Student: This site on YceD, a large ribosomal RNA subunit accumulation protein from Burkholderiales, sets greasy leucines beside many acidic side chains. How does a minibinder cover the former while accommodating the latter?

The target is: MNAFVIDAFDFCRINGSREGVTPVAEMTRLIKDCADASGSLAWKVEGGTSKLGYPQLTLSVTGTVQLMCQRCLTPFAYDIDASTALMLGKDDEHADEIEDIIDDESIDVIVGSRAMNVADLIEDEALLSLPQVPKHDTCPDTVLLDAVKTEKKLPFAGLKDLKQAE

The starting binder is: SKEAKLRALADMIVNLQRRFGMMVGIFVRRKVGERESGVGGEKASEKLMRKVEVVEEEFKRELKKLLEEIARVL

Structure prediction before any mutation:
């Protein structure tokens, strides 16, 4: 049931590892960014000790979601492959001290707890990995958002001025 | 139609704003979490500020593109 709950400091001390697969439909924040709730994300949480001796969680999230292309308004598959490292402080003061010492902007410091639910951290990483304005690399020919899409069916050069929107 | 294009562009702006707020909210929650408010109150680390600035610059770029597209439709 609570595969997401860990004793964060003990988990790091023993080099713990948890993994699972969570349906997108169960990620209530992530689905707001998705074209539909299909698919699942595989996640892994690993505990350890950083080179500087601090407890560290490493999170990874992989999978495919459907996003809505903002150019043509049709869905496309987007591959999530995200990972991050989080160092753990014992309290706010300790977390701030660690933050002052580390020189790696890719690593955040958070306060750990004995009953830490990492589900939100996993969903956060998925959310942060999404593009702000999702778009196909190349949109399909069948649908475009505006009247520009009609130019593909017109044989005559007089309509080329619709392309100059750039 | 012109109205349909403008409506779609407005919806895109609303979604862009929602995502910006969501991303900033994640960064802030990681720094403040369940920390006590009040003491030092406005305690933003340089790292927090830099992360927010990156997202803000992307938001500004994308918003500018959408506003320019609205101008072309009008």
């Amino acid at each position: 049931m609570n595969a997401f709950v860990i004793d964060a400091f003990d988990f790091c001390r023993i080099n713990g590892s948890r993994e699972g697969v969570t349906p997108v439909a169960e990620m209530t924040r992530l689905i707001k960014d998705c074209a539909d709730a299909s698919g699942s994300l595989a996640w892994k949480v690993e505990g350890g000790t950083s080179k500087l001796g601090y407890p560290q969680l490493t999170l990874s999230v992989t999978g495919t979601v459907q996003l809505m292309c903002q150019r043509c308004l049709t869905p496309f598959a987007y591959d999530i492959d995200a990972s991050t490292a989080l160092m753990l402080g014992k309290d706010d003061e300790h977390a701030d001290e660690i933050e002052d010492i580390i020189d790696d902007e890719s690593i955040d410091v958070i306060v750990g707890s004995r009953a830490m639910n990492v589900a939100d951290l996993i969903e956060d990483e998925a959310l942060l990995s999404l593009p702000q304005v999702p778009k196909h690399d190349t949109c399909p020919d069948t649908v475009l958002l505006d009247a520009v899409k009609t130019e593909k069916k017109l044989p005559f050069a007089g309509l080329k001025d619709l392309k100059q929107a750039e | 139609s012109k109205e349909a294009k403008l409506r779609a562009l407005a919806d895109m702006i609303v979604n862009l704003q929602r995502r910006f707020g969501m991303m900033v909210g994640i960064f802030v929650r990681r720094k403040v979490g369940e920390r006590e408010s009040g003491v030092g109150g406005e305690k933003a680390s340089e790292k927090l500020m830099r992360k927010v600035e990156v997202v803000e610059e992307e938001f500004k770029r994308e918003l500018k593109k959408l506003l320019e597209e609205i101008a072309r439709v009008l």

Tutor: The binder's first helix lies across target Leu127 and Leu128, and a loop leads to a second helix whose basic residues meet target acids. All structures and outcomes here are computed, and none has been tested experimentally.

Student: Can glutamine in place of Ile26 be regarded as beneficial?

Tutor: No, it is predicted to be detrimental, so the start remains the running best. This first-helix isoleucine rests against target Asp124, Leu127 and Leu128. Glutamine keeps the leucine contacts and hydrogen-bonds to target Arg29 and Asp124, but the binder shifts. A polar amide probably suits this patch less well.

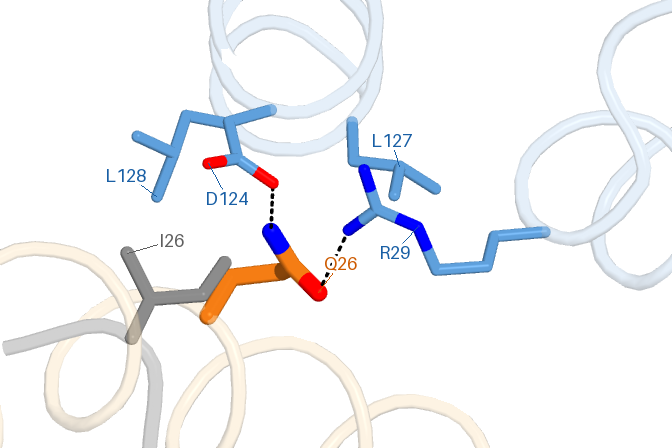
Glutamine (orange) in place of Ile26 (gray), with target Arg29, Asp124, Leu127 and Leu128 in blue. These views use one predicted model apiece and draw its polar contacts as dashes; the description keeps to bonds found in a majority of the models.

Student: Will the target be bound less tightly with lysine in place of Arg35?

Tutor: No, about equally tightly in the prediction. Neither side chain makes steady contact from this loop position, and arginine stays.

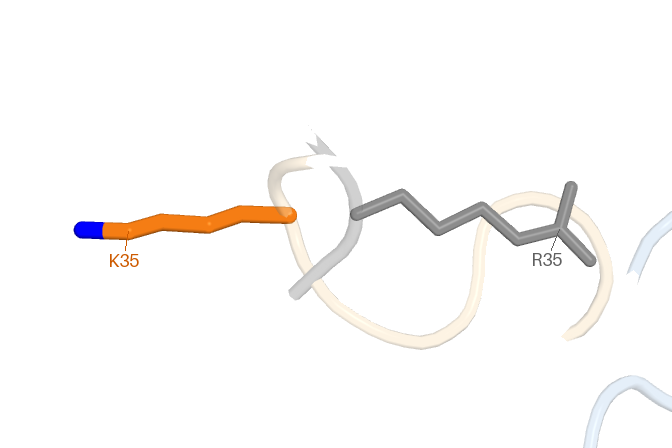
Lysine in place of Arg35, with no target residue close enough to draw.

Student: In which direction does methionine in place of Arg19 push binding?

Tutor: Upward, as modelled, giving a new running best. From the first helix, arginine forms a salt bridge with target Asp33 and hydrogen bonds to Gln132 and the backbone of Leu127 and Leu130. Methionine gives these up but still fits against Asp33, Leu130 and Gln132, while binder Asn15 and Leu16 gain contacts with target Gln70 and Val133, respectively. Perhaps arginine's bonds do not repay the cost of stripping water from its charge.

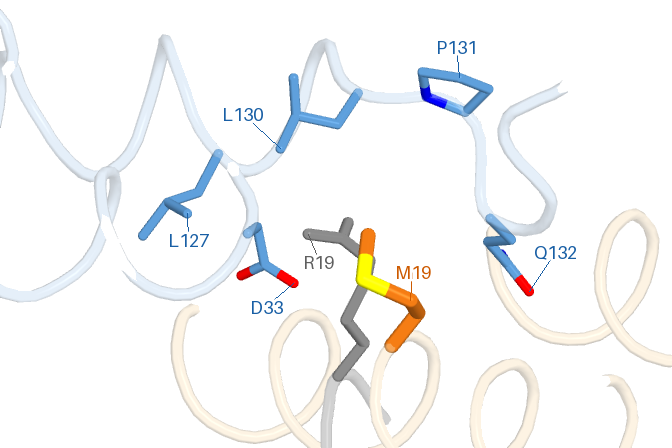
Methionine in place of Arg19, near target Asp33, Leu130 and Gln132.

Student: Is the binder worse than the running best with proline in place of Arg18?

Tutor: Yes, it is predicted to bind far worse, with no reliable placement on the target. Arginine's salt bridge to target Asp33 goes, and proline, lacking a backbone amide hydrogen, probably disrupts the first helix.

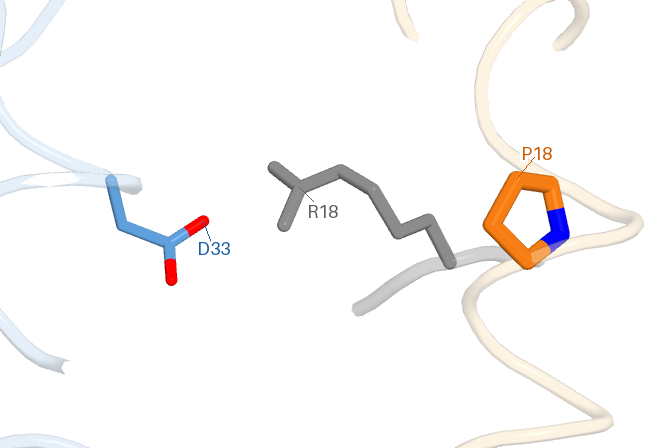
Proline in place of Arg18, overlaid on the earlier pose beside target Asp33.

Student: Does arginine in place of Ala8 benefit engagement of the target?

Tutor: Yes, it is predicted to help, and it is carried forward. Alanine, early in the first helix, has no steady contact. Arginine hydrogen-bonds to the backbone of target Gln70 and lies against Arg71 and Leu73, so its length apparently extends the interface.

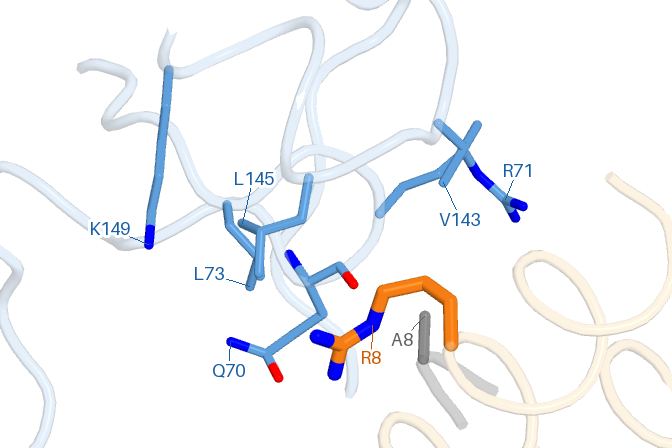
Arginine in place of Ala8, near target Gln70, Arg71 and Leu73.

Student: Is the target held less tightly with aspartate in place of Leu16?

Tutor: Yes, far less tightly by prediction, and no convincing complex emerges. This first-helix leucine sits against target Gln132 and Val133, where a short, charged side chain is probably costly to bury.

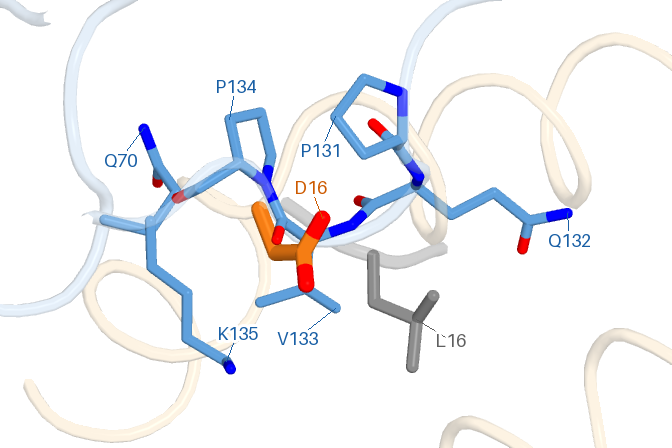
Aspartate in place of Leu16, overlaid on the earlier pose near target Gln132 and Val133.

Student: On the present running best, which way does lysine in place of Arg35 move binding?

Tutor: Nowhere much; computed binding stays put. Both residues are positive and only graze target Asp92, and this step is set aside.

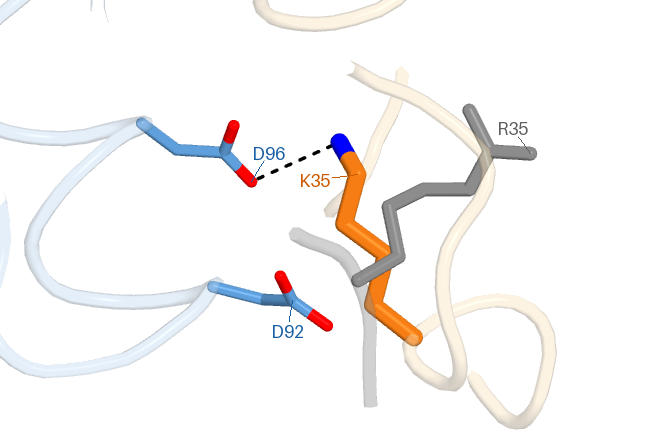
Lysine in place of Arg35, near target Asp92 and Asp96.

Student: Does arginine in place of Glu58 make a worse binder?

Tutor: No, it is expected to bind about the same, so glutamate stays. Both lean on target Gln132 from the second helix, while a hydrogen bond moves from that residue's backbone to Leu130's. The sign of the charge seems unimportant here.

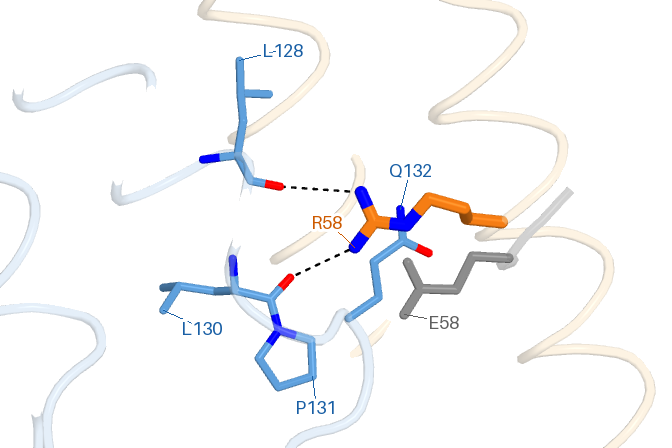
Arginine in place of Glu58, near target Leu130 and Gln132.

Student: Can histidine in place of Glu34 be counted as beneficial?

Tutor: No, it is predicted to be inconsequential and is not kept. The loop glutamate skims target Asp92, Ile110 and Val111. Histidine settles against Val111, but binder Lys51 loses its salt bridge to target Glu99, possibly offsetting the gain.

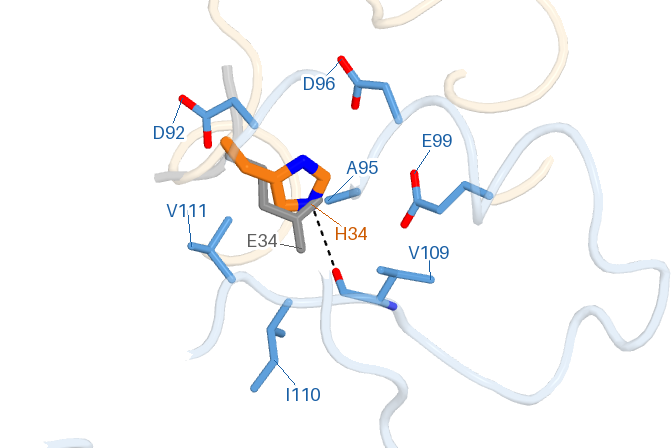
Histidine in place of Glu34, near target Asp92, Ile110 and Val111.

Student: Will binding be looser with methionine in place of Ile26?

Tutor: Yes, much looser, as modelled. The binder shifts, and methionine holds none of isoleucine's contacts with target Asp124, Leu127 and Leu128. Since glutamine also fares worse, isoleucine's compact, branched shape may matter beyond its greasiness.

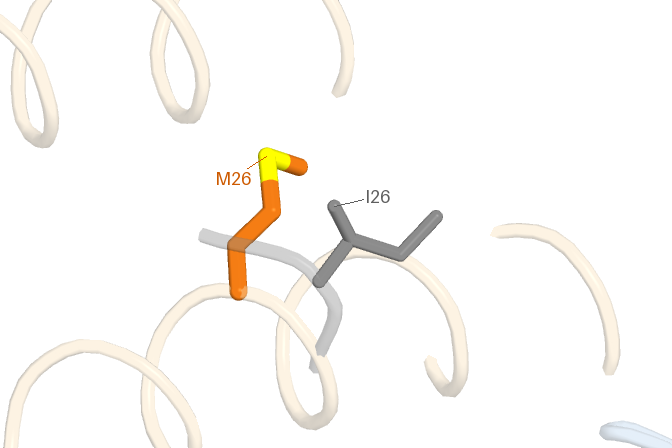
Methionine in place of Ile26, with the old binder overlaid on the new pose and no target residue near enough to draw.

Student: Where does leucine in place of Gly40 push binding?

Tutor: Upward in the prediction, and it joins the running best. Glycine has no steady contact, and leucine only brushes target Asp96. Elsewhere, binder Lys31 gains bonds to target Asp108 and the Val109 backbone, while binder Arg30 meets target Leu86 but loses salt bridges to Asp108 and Asp124. The contacts give no clear explanation, though leucine may stiffen the loop.

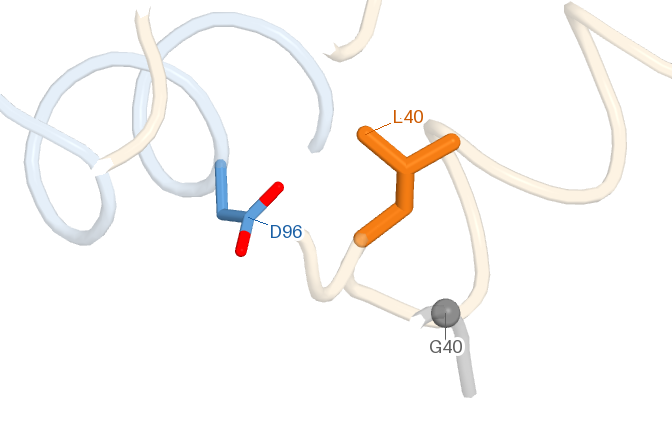
Leucine in place of Gly40, near target Asp96, with the old binder overlaid on the new pose.

Student: Is the binder worse with tyrosine in place of Leu16?

Tutor: Yes, its predicted binding is far worse. Tyrosine still touches target Gln132 and Val133, but binder Asn15 loses contact with target Gln70, and binder Glu58 loses its hydrogen bond to the Gln132 backbone. New salt bridges appear elsewhere, so contacts hardly explain so large a drop. The ring may crowd the site.

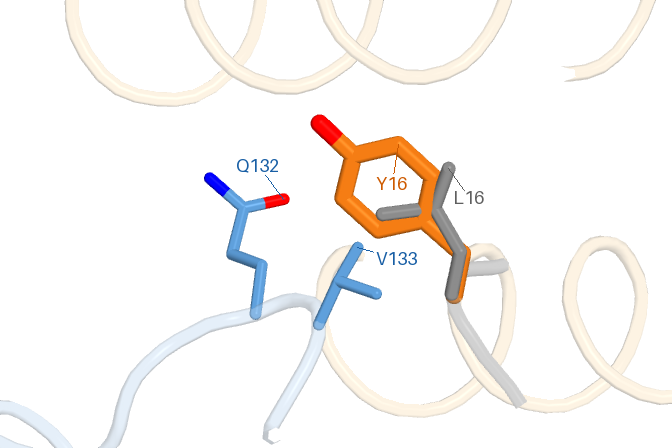
Tyrosine in place of Leu16, beside target Gln132 and Val133.

Student: Is isoleucine in place of Phe27 a beneficial replacement?

Tutor: No, it makes little computed difference. Either residue reaches target Leu128 from the first helix.

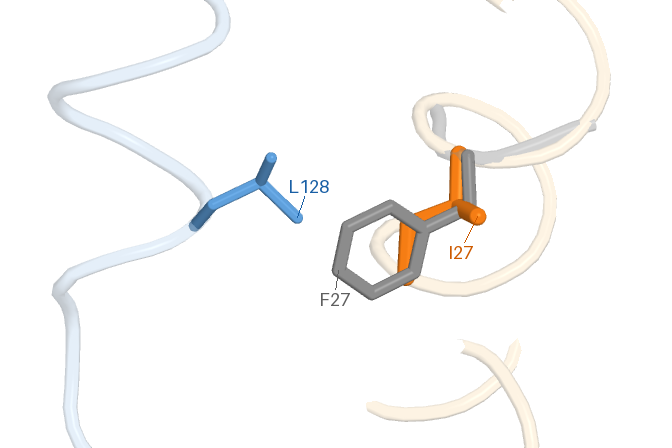
Isoleucine in place of Phe27, beside target Leu128.

Student: Will leucine in place of Phe27 loosen the hold on the target?

Tutor: No, the predicted hold is about equally tight. Leucine also covers target Leu128, suggesting that this contact needs no aromatic ring. Phenylalanine remains.

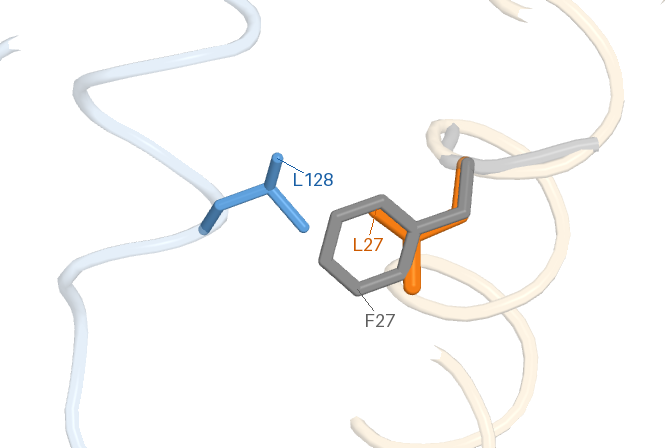
Leucine in place of Phe27, beside target Leu128.

Student: In which direction does threonine in place of Asn15 send binding?

Tutor: Neither; modelled binding stays about level, and asparagine is retained. Both touch target Gln70 from the first helix. Threonine adds a hydrogen bond to it, which may merely replace one to water.

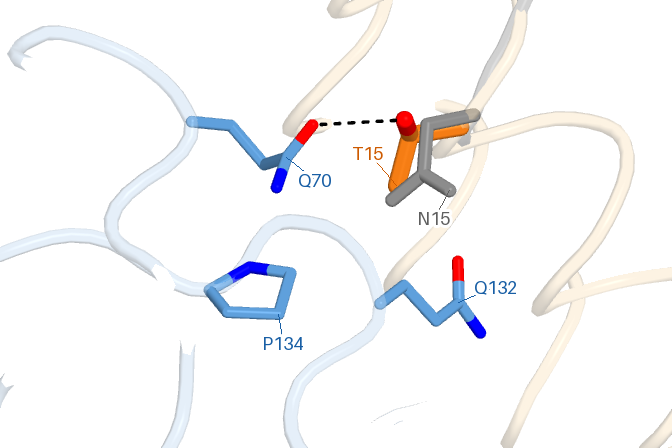
Threonine in place of Asn15, near target Gln70, Gln132 and Pro134.

Student: With lysine in place of Ser37, is the binder worse than the running best?

Tutor: Yes, far worse by prediction, with no dependable docking. This loop serine hydrogen-bonds to target Asp92 through both backbone and side chain. Lysine offers a complementary charge but probably cannot reproduce that close geometry.

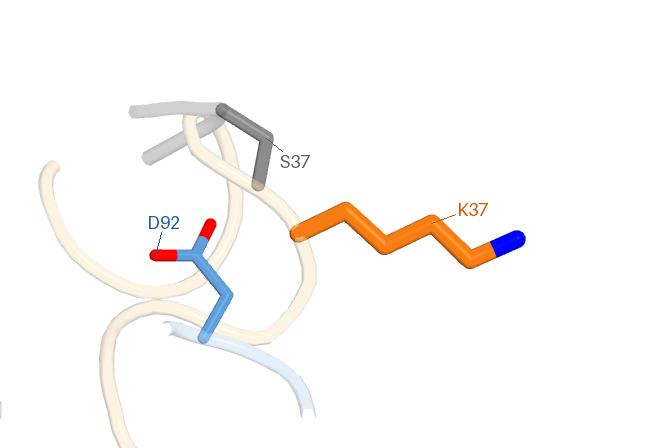
Lysine in place of Ser37, overlaid on the earlier pose beside target Asp92.

Student: Can tyrosine in place of Glu36 be regarded as helpful?

Tutor: No, it is predicted to be strongly detrimental, leaving the binder's placement uncertain. Glutamate bonds to target Asp92 through its backbone, which tyrosine also has, so that contact alone does not explain it. The bulky ring might distort the loop.

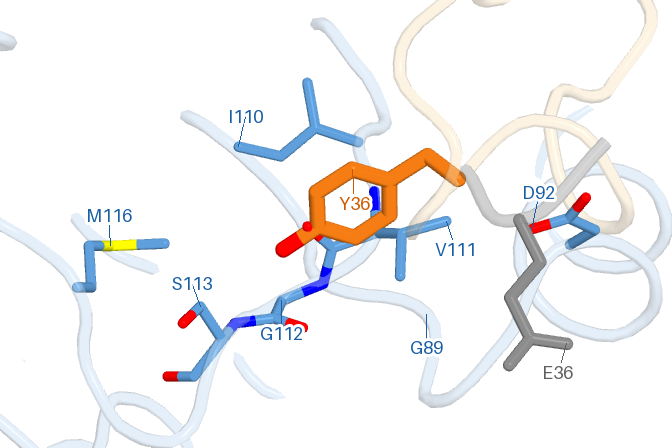
Tyrosine in place of Glu36, overlaid on the earlier pose near target Asp92, Ile110 and Val111.

Student: Which design ranks best overall?

Tutor: The one carrying Arg8, Met19 and Leu40, which has a confidently modelled interface and is predicted to bind far better than the start.

Its sequence is: SKEAKLRRLADMIVNLQRMFGMMVGIFVRRKVGERESGVLGEKASEKLMRKVEVVEEEFKRELKKLLEEIARVL

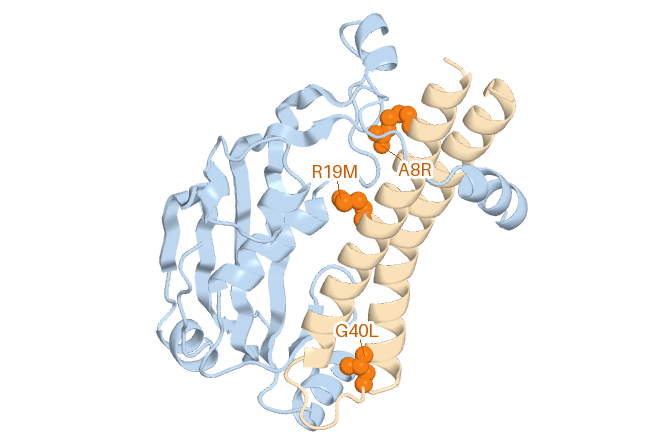
The whole complex, with the target pale blue, the binder pale orange, and binder Arg8, Met19 and Leu40 as orange spheres.

Student: What does this target want from a binder?

Tutor: The predictions favor a nonpolar first-helix face against the target stretch from Leu127 to Val133. On the binder, that means leucine at 16, methionine over arginine at 19 and isoleucine at 26, with phenylalanine, leucine or isoleucine at 27. They also favor arginine at 8, reaching target Gln70, and leucine over glycine at 40. Binder Arg30, Lys31, Lys47 and Arg50 pair with target acids, though no step tests them directly, and positions 15, 34, 35 and 58 tolerate the replacements tried.

The predictions argue against proline at 18, aspartate or tyrosine at 16, flexible glutamine or methionine at 26, and larger residues at 36 and 37, where the binder's loop closely meets target Asp92.